Our target is a type II toxin-antitoxin system toxin of the RelE/ParE family, from Micromonosporaceae. The site lies mostly on its helices, with a short stretch of strand alongside.

Here is the target: MTKEWQFYEAPGGGSPVQKAIGKYQLTTAELARLYVVMNRVAEGRTRPGDVKALRDGVLEVRVRIGSRNFRLAYAELDGGLVLLGLHFFHKQRQVEDRHIDTAADRLKDWLSRHGA

And here is the starting design, a 66-residue minibinder: DEEVEEALKDIKRRGRRNYIYYLRFKKGLSKEEVREALKKMTMEDALHFAMTPPGEGSEELAKEFD

Backbone model:
Amino acid sequence: MTKEWQFYEAPGGGSPVQKAIGKYQLTTAELARLYVVMNRVAEGRTRPGDVKALRDGVLEVRVRIGSRNFRLAYAELDGGLVLLGLHFFHKQRQVEDRHIDTAADRLKDWLSRHGA
Amino acid sequence: DEEVEEALKDIKRRGRRNYIYYLRFKKGLSKEEVREALKKMTMEDALHFAMTPPGEGSEELAKEFD
């Protein structure tokens, strides 16, 4: 069963995840690596360490690219068929609650606007 | 790396297809405006749209811009 990615959109339009990815100036190879991992998640072929459940309905995809560790926070919707990308960030030494809170706030906002 | 090369090819193909659909039907851009936007399309844009589901008729629509 293949799940489908969607991405949170702010009320005024625009995609915070897309903007965050651009902010980190990933190389084309690094973007391709992110794509590979996201596809594994969507296709149900996750490897140990690919994903972790957090809190407030938020999960994360974990991607290490060279020396940098990135996270894509997401939620599972529509009975697990939809993966909603919420927040993309660089993880340094510790997972900060502010990143989880950002993702949770975006999920709440998105659900309030899509008939939740 | 062979996996990276295949991923890049797929990102570009699916990203372009889905971006065209988004611009035409979600943003209402004219054909000419879409052509200009495609010139500015980044790999980040391509990744974003490659990961989204294809709109109905998006393959046929994309051929109009080849």

The binder's first helix lies along target Thr28 to Val36. Its third helix and the following loop reach from target Gln18 and Ile21 across to Trp5 and Phe7, and both helices meet target Tyr35. Every structure and binding effect here is a computational prediction, with no laboratory measurement behind it.

All mutations are in the binder. We compare each mutant with the parent sequence, the best design so far, and carry it forward only if it does better.

We begin with mutant E44L; predicted target binding is enhanced. Glu44, on the binder's third helix, lies against target Ile21, Gly22 and Leu31. Leucine keeps Ile21 and adds Gln18, while binder Met43 now reaches target Thr28. A charge is costly to bury, so this largely nonpolar patch probably prefers a hydrocarbon side chain. This mutant becomes the parent sequence.

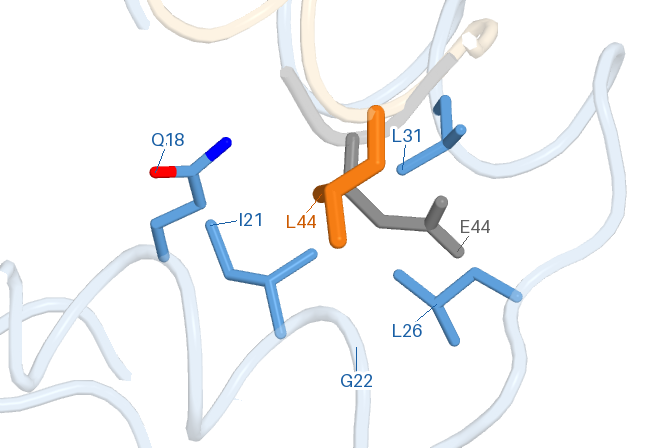
E44L near target Gln18, Ile21, Gly22 and Leu31, with the old side chain in gray, the new one in orange and target residues in blue. Only one of the repeated predictions is pictured each time, with dashes for its possible hydrogen bonds; a bond that most other predictions lack is treated as absent in the text.

L44I makes predicted binding essentially no different. Isoleucine gives up target Gln18 but still rests on Ile21, which suggests that nonpolar contact with Ile21 matters more than where the side chain branches. We keep leucine.

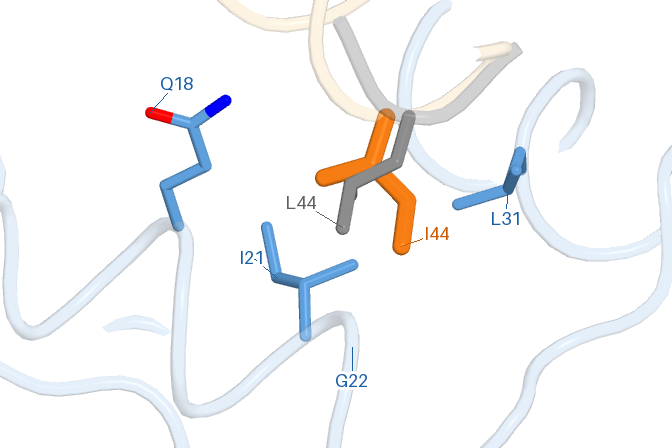
L44I beside target Gln18 and Ile21.

As a variant of the parent sequence, E3F/D10V/T52V is predicted to be a much weaker binder. In the first helix, Phe3 loses the glutamate's contact with target Val36, Val10 only grazes Tyr35, and binder Ala7 also leaves that ring. In the loop, Val52 meets target Phe7 just as threonine does. The lost contacts point toward the first helix, although we cannot separate the three mutations.

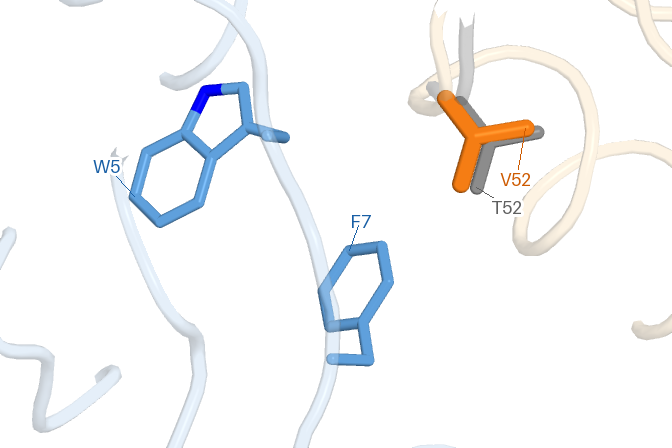
T52V with target Trp5 and Phe7.

Note that A7V/I11V/L47I is expected to weaken the complex greatly. In the parent sequence, all three binder positions touch target Tyr35, with Ile11 also on Ala32 and Leu47 on Leu31. The mutant cannot be placed on the target with confidence, so we have no new contacts to read. Reshaping three neighbors of one ring at once may simply spoil the fit.

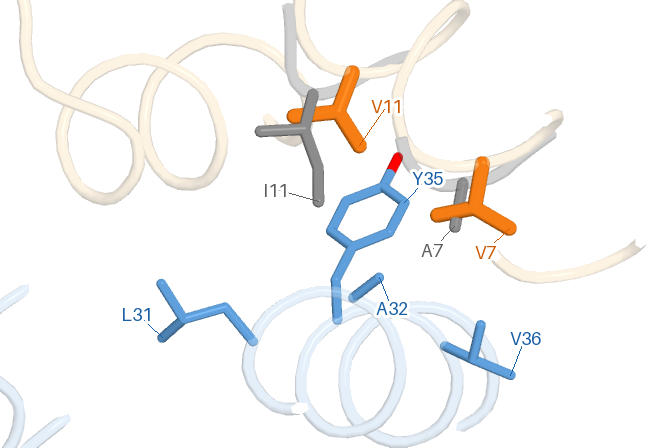
A7V and I11V near target Ala32 and Tyr35.

In the L47F variant, modelled recognition of the target is improved over the parent sequence. Leu47, on the binder's third helix, touches target Leu31 and Tyr35. Phenylalanine keeps both and extends to Ile21 and Leu34. Its broad, nonpolar ring seems to fill a hydrophobic hollow that leucine only partly occupies. We carry L47F forward.

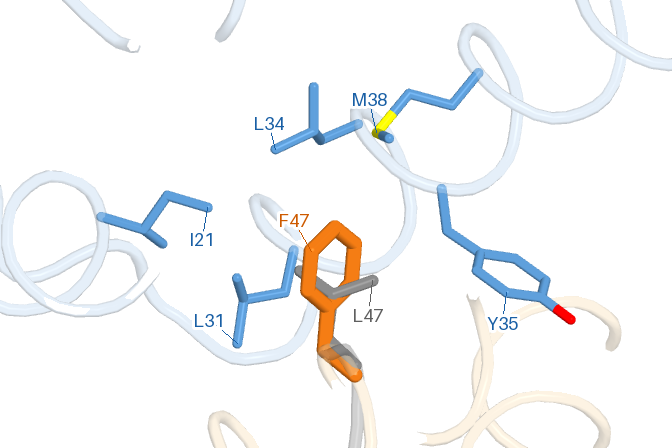
L47F among target Ile21, Leu31, Leu34 and Tyr35.

Next is mutant D1G/E3D/I11N; predicted target binding is diminished. Binder position 1 has no lasting contact either way, and the shorter Asp3 no longer reaches target Val36. Asn11 keeps Tyr35 but loses Ala32, as does binder Ala7. New contacts, from binder Phe47 to target Met38 and binder Ala50 to Tyr35, do not compensate. A polar amide may suit this spot less than isoleucine, though I11N is not tested alone.

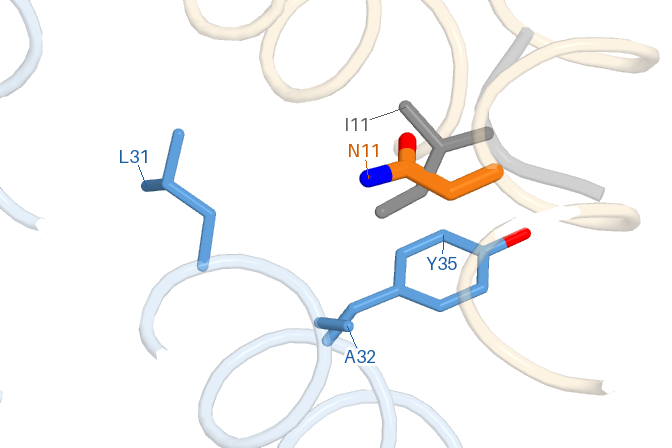
I11N near target Ala32 and Tyr35.

T52S makes computed binding about the same. In this parent sequence, Thr52 in the binder's loop only brushes target Trp5, and serine does likewise. The lost methyl group apparently contributes little here. Threonine stays.

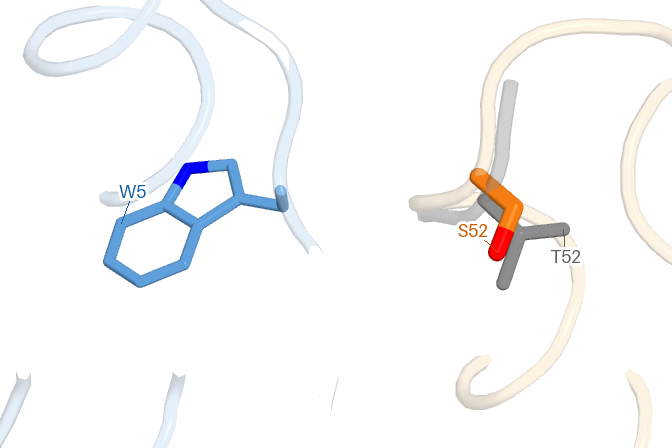
T52S beside target Trp5.

As a variant of the parent sequence, D10W/I11D/P53H is expected to bind far more weakly. Binder Asp10 normally hydrogen-bonds to target Tyr35, Ile11 covers Ala32 and Tyr35, and Pro53 touches target Glu4. No reliable bound arrangement emerges for the mutant. Replacing a hydrogen-bond acceptor with a bulky ring could hurt, as could putting a charge on a nonpolar surface, but we cannot apportion the loss.

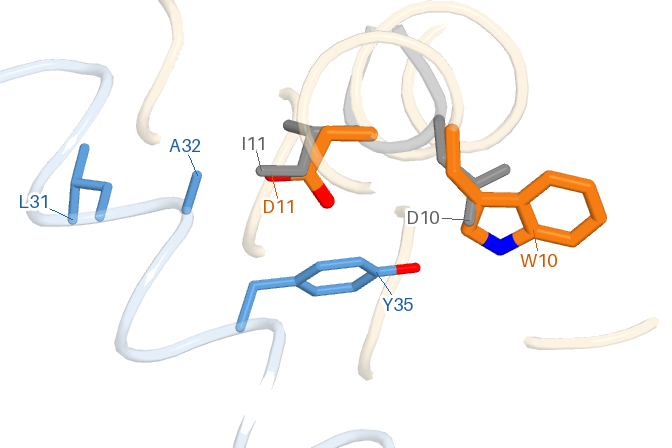
D10W and I11D around target Ala32 and Tyr35.

V4I/R24L/D45E is expected to strengthen the complex with the target. In the binder's first helix, Ile4 keeps valine's contacts with target Ala29 and Arg33 and adds Ala32, while position 24 stays off the interface. Glu45 gives up the aspartate's hydrogen bond to target Gln18, and binder His48 forms one instead. Binder Thr52 gains target Trp5 and Gln6, while Met51 loses Phe7 and Pro53 loses Glu4.

Fuller packing at position 4 is a plausible contributor, but the credit belongs to the set. All three mutations enter the parent sequence.

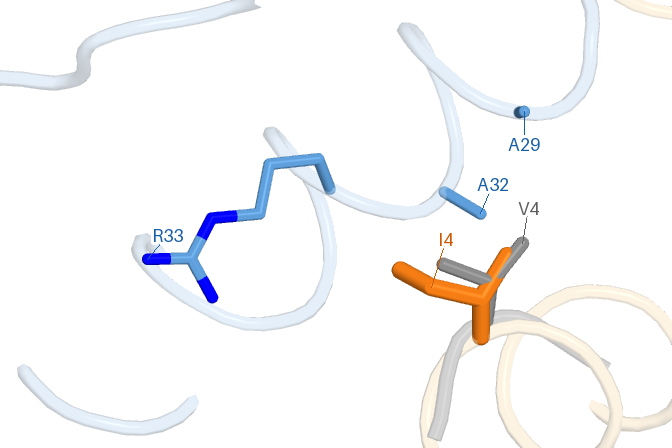
V4I against target Ala29, Ala32 and Arg33.

In the L44E/H48A/T52S variant, predicted recognition is far poorer than in the parent sequence. The restored Glu44 makes only glancing contact around target Ile21. Ala48 still touches Gln18, but loses histidine's hydrogen bond to it and the contact with Phe7. Ser52 lets go of the target's strand. Our earlier comparison at position 44 makes glutamate a likely contributor, while the cost of losing His48 remains uncertain.

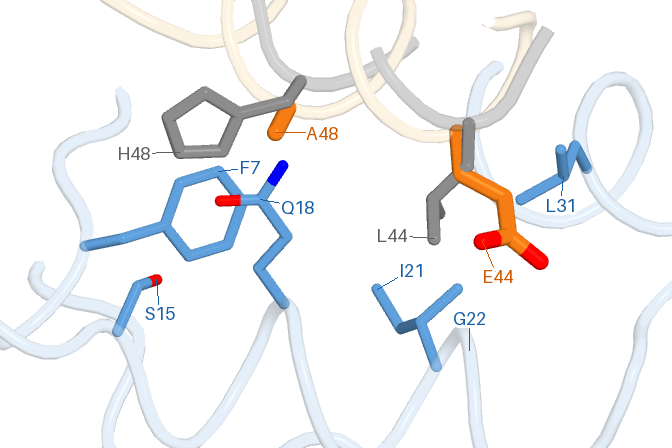
L44E and H48A near target Phe7, Gln18 and Ile21.

Now mutant I4T; computed target binding is diminished. Binder Ile4 spans target Ala29, Ala32 and Arg33, whereas threonine scarcely reaches Ala32. Farther away, binder Thr52 loses the strand as Met51 and Pro53 regain their earlier contacts. The target's small alanines leave room that a larger nonpolar side chain probably covers better. This supports isoleucine over threonine, without isolating its advantage over valine.

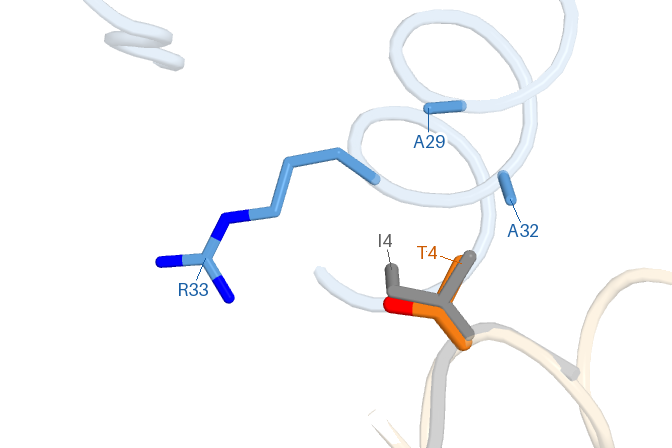
I4T with target Ala29, Ala32 and Arg33.

F47V makes predicted binding much weaker. Where the binder's phenylalanine touches target Leu31, Leu34 and Tyr35, valine reaches only Leu31. Neighboring contacts shift, and binder His48 loses its hydrogen bond to Gln18. Valine is nonpolar too, so the likely problem is size and shape: it is too short to fill the hollow.

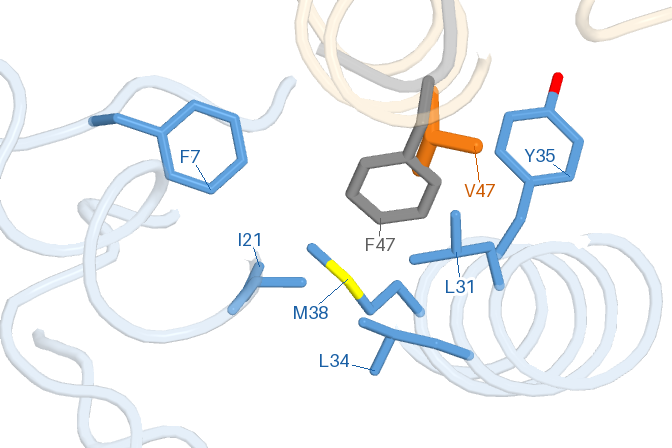
F47V among target Leu31, Leu34 and Tyr35.

As a variant of the parent sequence, A7S/D10E/L44M is modelled as a far weaker binder. Ser7 still meets target Ala32, and Met44 adds Gln18 and Leu31 to leucine's contact with Ile21. Glu10, however, touches Tyr35 without the aspartate's hydrogen bond, and binder Thr52 leaves the strand. The missing bond is one candidate explanation among several. Touching more residues at one position does not guarantee a better design.

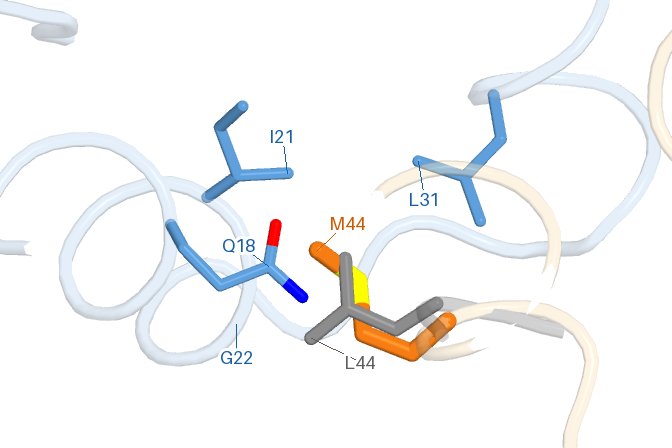
L44M near target Gln18, Ile21 and Leu31.

Note that L8H is expected to weaken the complex. Leu8, on the binder's first helix, lies across target Thr28 and Ala32. Histidine retains only Thr28, and binder Thr52 again loses the strand. A flat, polar ring is probably a poorer match than leucine for the methyl groups on this part of the target.

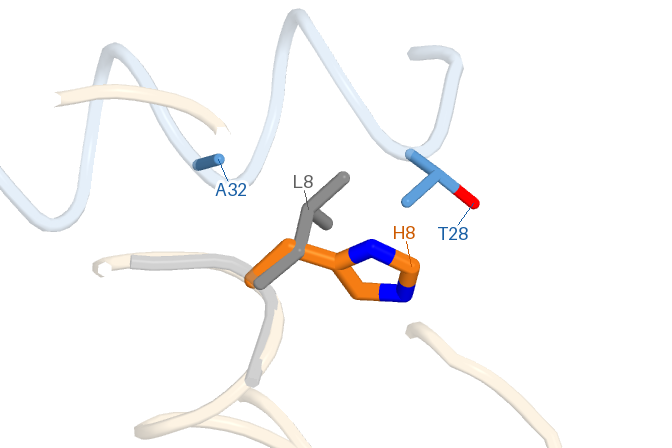
L8H beside target Thr28 and Ala32.

In the M51G variant, computed recognition is poorer than in the parent sequence. Met51, at the end of the binder's third helix, nestles among target Trp5, Tyr35 and Met38. Glycine merely skims the strand. Binder Phe47 picks up target Ile21 and Met38, but the hydrogen bond from His48 to Gln18 disappears. Removing the side chain probably leaves a hydrophobic gap, and glycine may also loosen the helix.

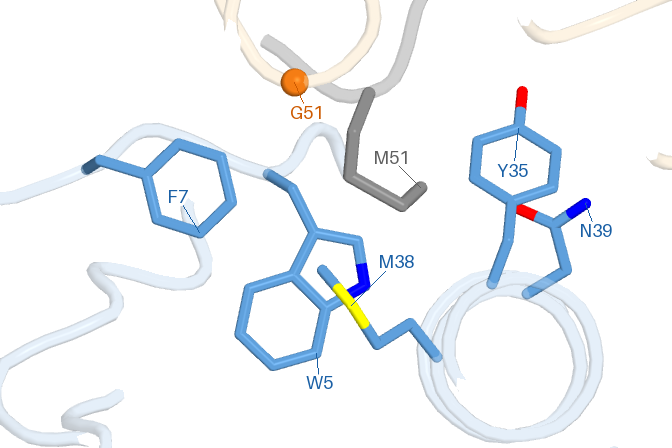
M51G among target Trp5, Tyr35 and Met38.

Consider mutant I11Y; predicted target binding is sharply diminished. Tyrosine keeps isoleucine's contacts with target Ala32 and Tyr35, adds Leu31, and hydrogen-bonds to the backbone of Thr28. Meanwhile, binder Ala7 loses Ala32 and Thr52 loses Trp5 and Gln6. These contacts alone do not explain so large a drop. Perhaps the bulky ring disturbs how the binder's helices sit on the target.

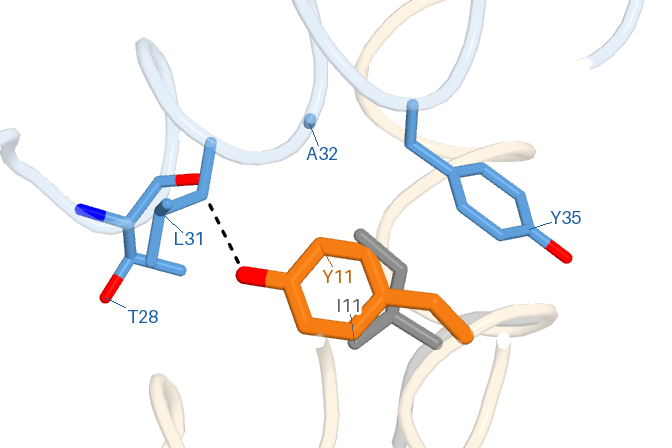
I11Y with target Thr28, Leu31, Ala32 and Tyr35.

F47Y makes modelled binding weaker. Tyrosine keeps the phenylalanine's contacts with target Leu31, Leu34 and Tyr35 and adds Ile21, although binder His48 loses target Phe7 and Thr52 loses Trp5 and Gln6. The only chemical addition is a hydroxyl group, which shows no hydrogen bond to the target. Burying it among nonpolar side chains is the likely cost.

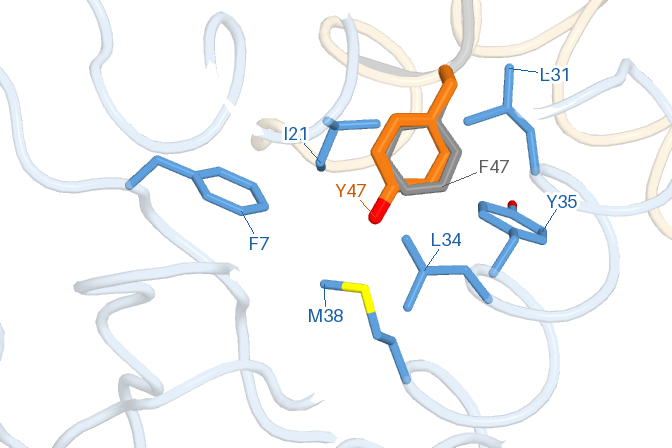
F47Y among target Ile21, Leu31, Leu34 and Tyr35.

As a variant of the parent sequence, Y22S/F47T/S58A is predicted to be a weaker binder. Binder positions 22 and 58 make no persistent target contact before or after. Thr47, like valine, keeps only target Leu31, and the His48 hydrogen bond to Gln18 is lost. That fits an underfilled hollow, though the contacts do not explain why the drop is milder than with F47V.

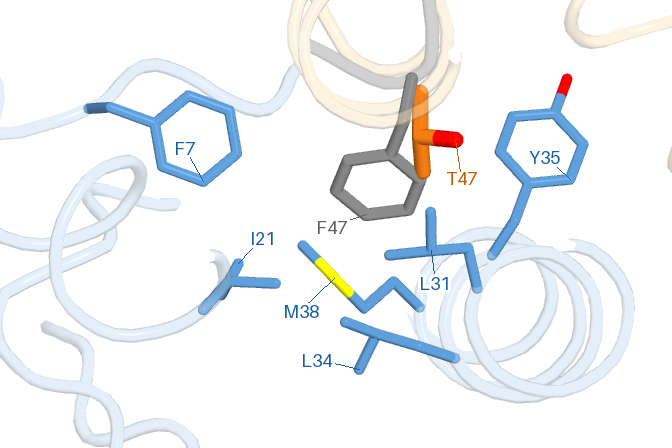
F47T among target Leu31, Leu34 and Tyr35.

The best design overall is therefore V4I/R24L/E44L/D45E/L47F. It is predicted to bind far better than the starting design, and its interface is modelled with confidence.

Here is its sequence: DEEIEEALKDIKRRGRRNYIYYLLFKKGLSKEEVREALKKMTMLEAFHFAMTPPGEGSEELAKEFD

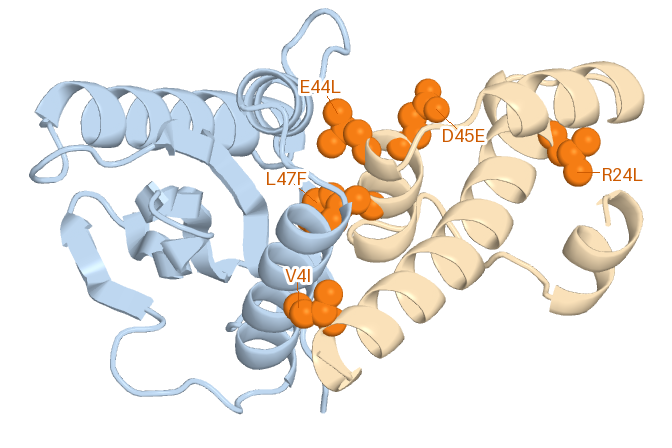
The whole final complex, with the target in pale blue, the binder in pale orange and the side chains that differ from the start as orange spheres.

So what does this target want from a binder? The predictions favor well-fitted nonpolar side chains on both contacting helices. On the third helix, they favor phenylalanine at 47 against target Leu31, Leu34 and Tyr35, leucine or isoleucine at 44 against Ile21, and methionine at 51 among Trp5, Tyr35 and Met38. On the first helix, they favor aliphatic side chains around target Ala32: isoleucine at 4, leucine at 8 and isoleucine at 11.

The favored design also retains binder Ala7 against target Ala32, along with hydrogen bonds from Asp10 and Arg14 to Tyr35 and from His48 to Gln18. These look worth keeping, although none is tested alone.

The predictions argue against a glutamate at 44, a short side chain or a hydroxyl at 47, glycine at 51, polar replacements at 4 and 8, and a bulky tyrosine at 11. Throughout, they favor matching each side chain's size and polarity to its patch of the target over simply adding contacts.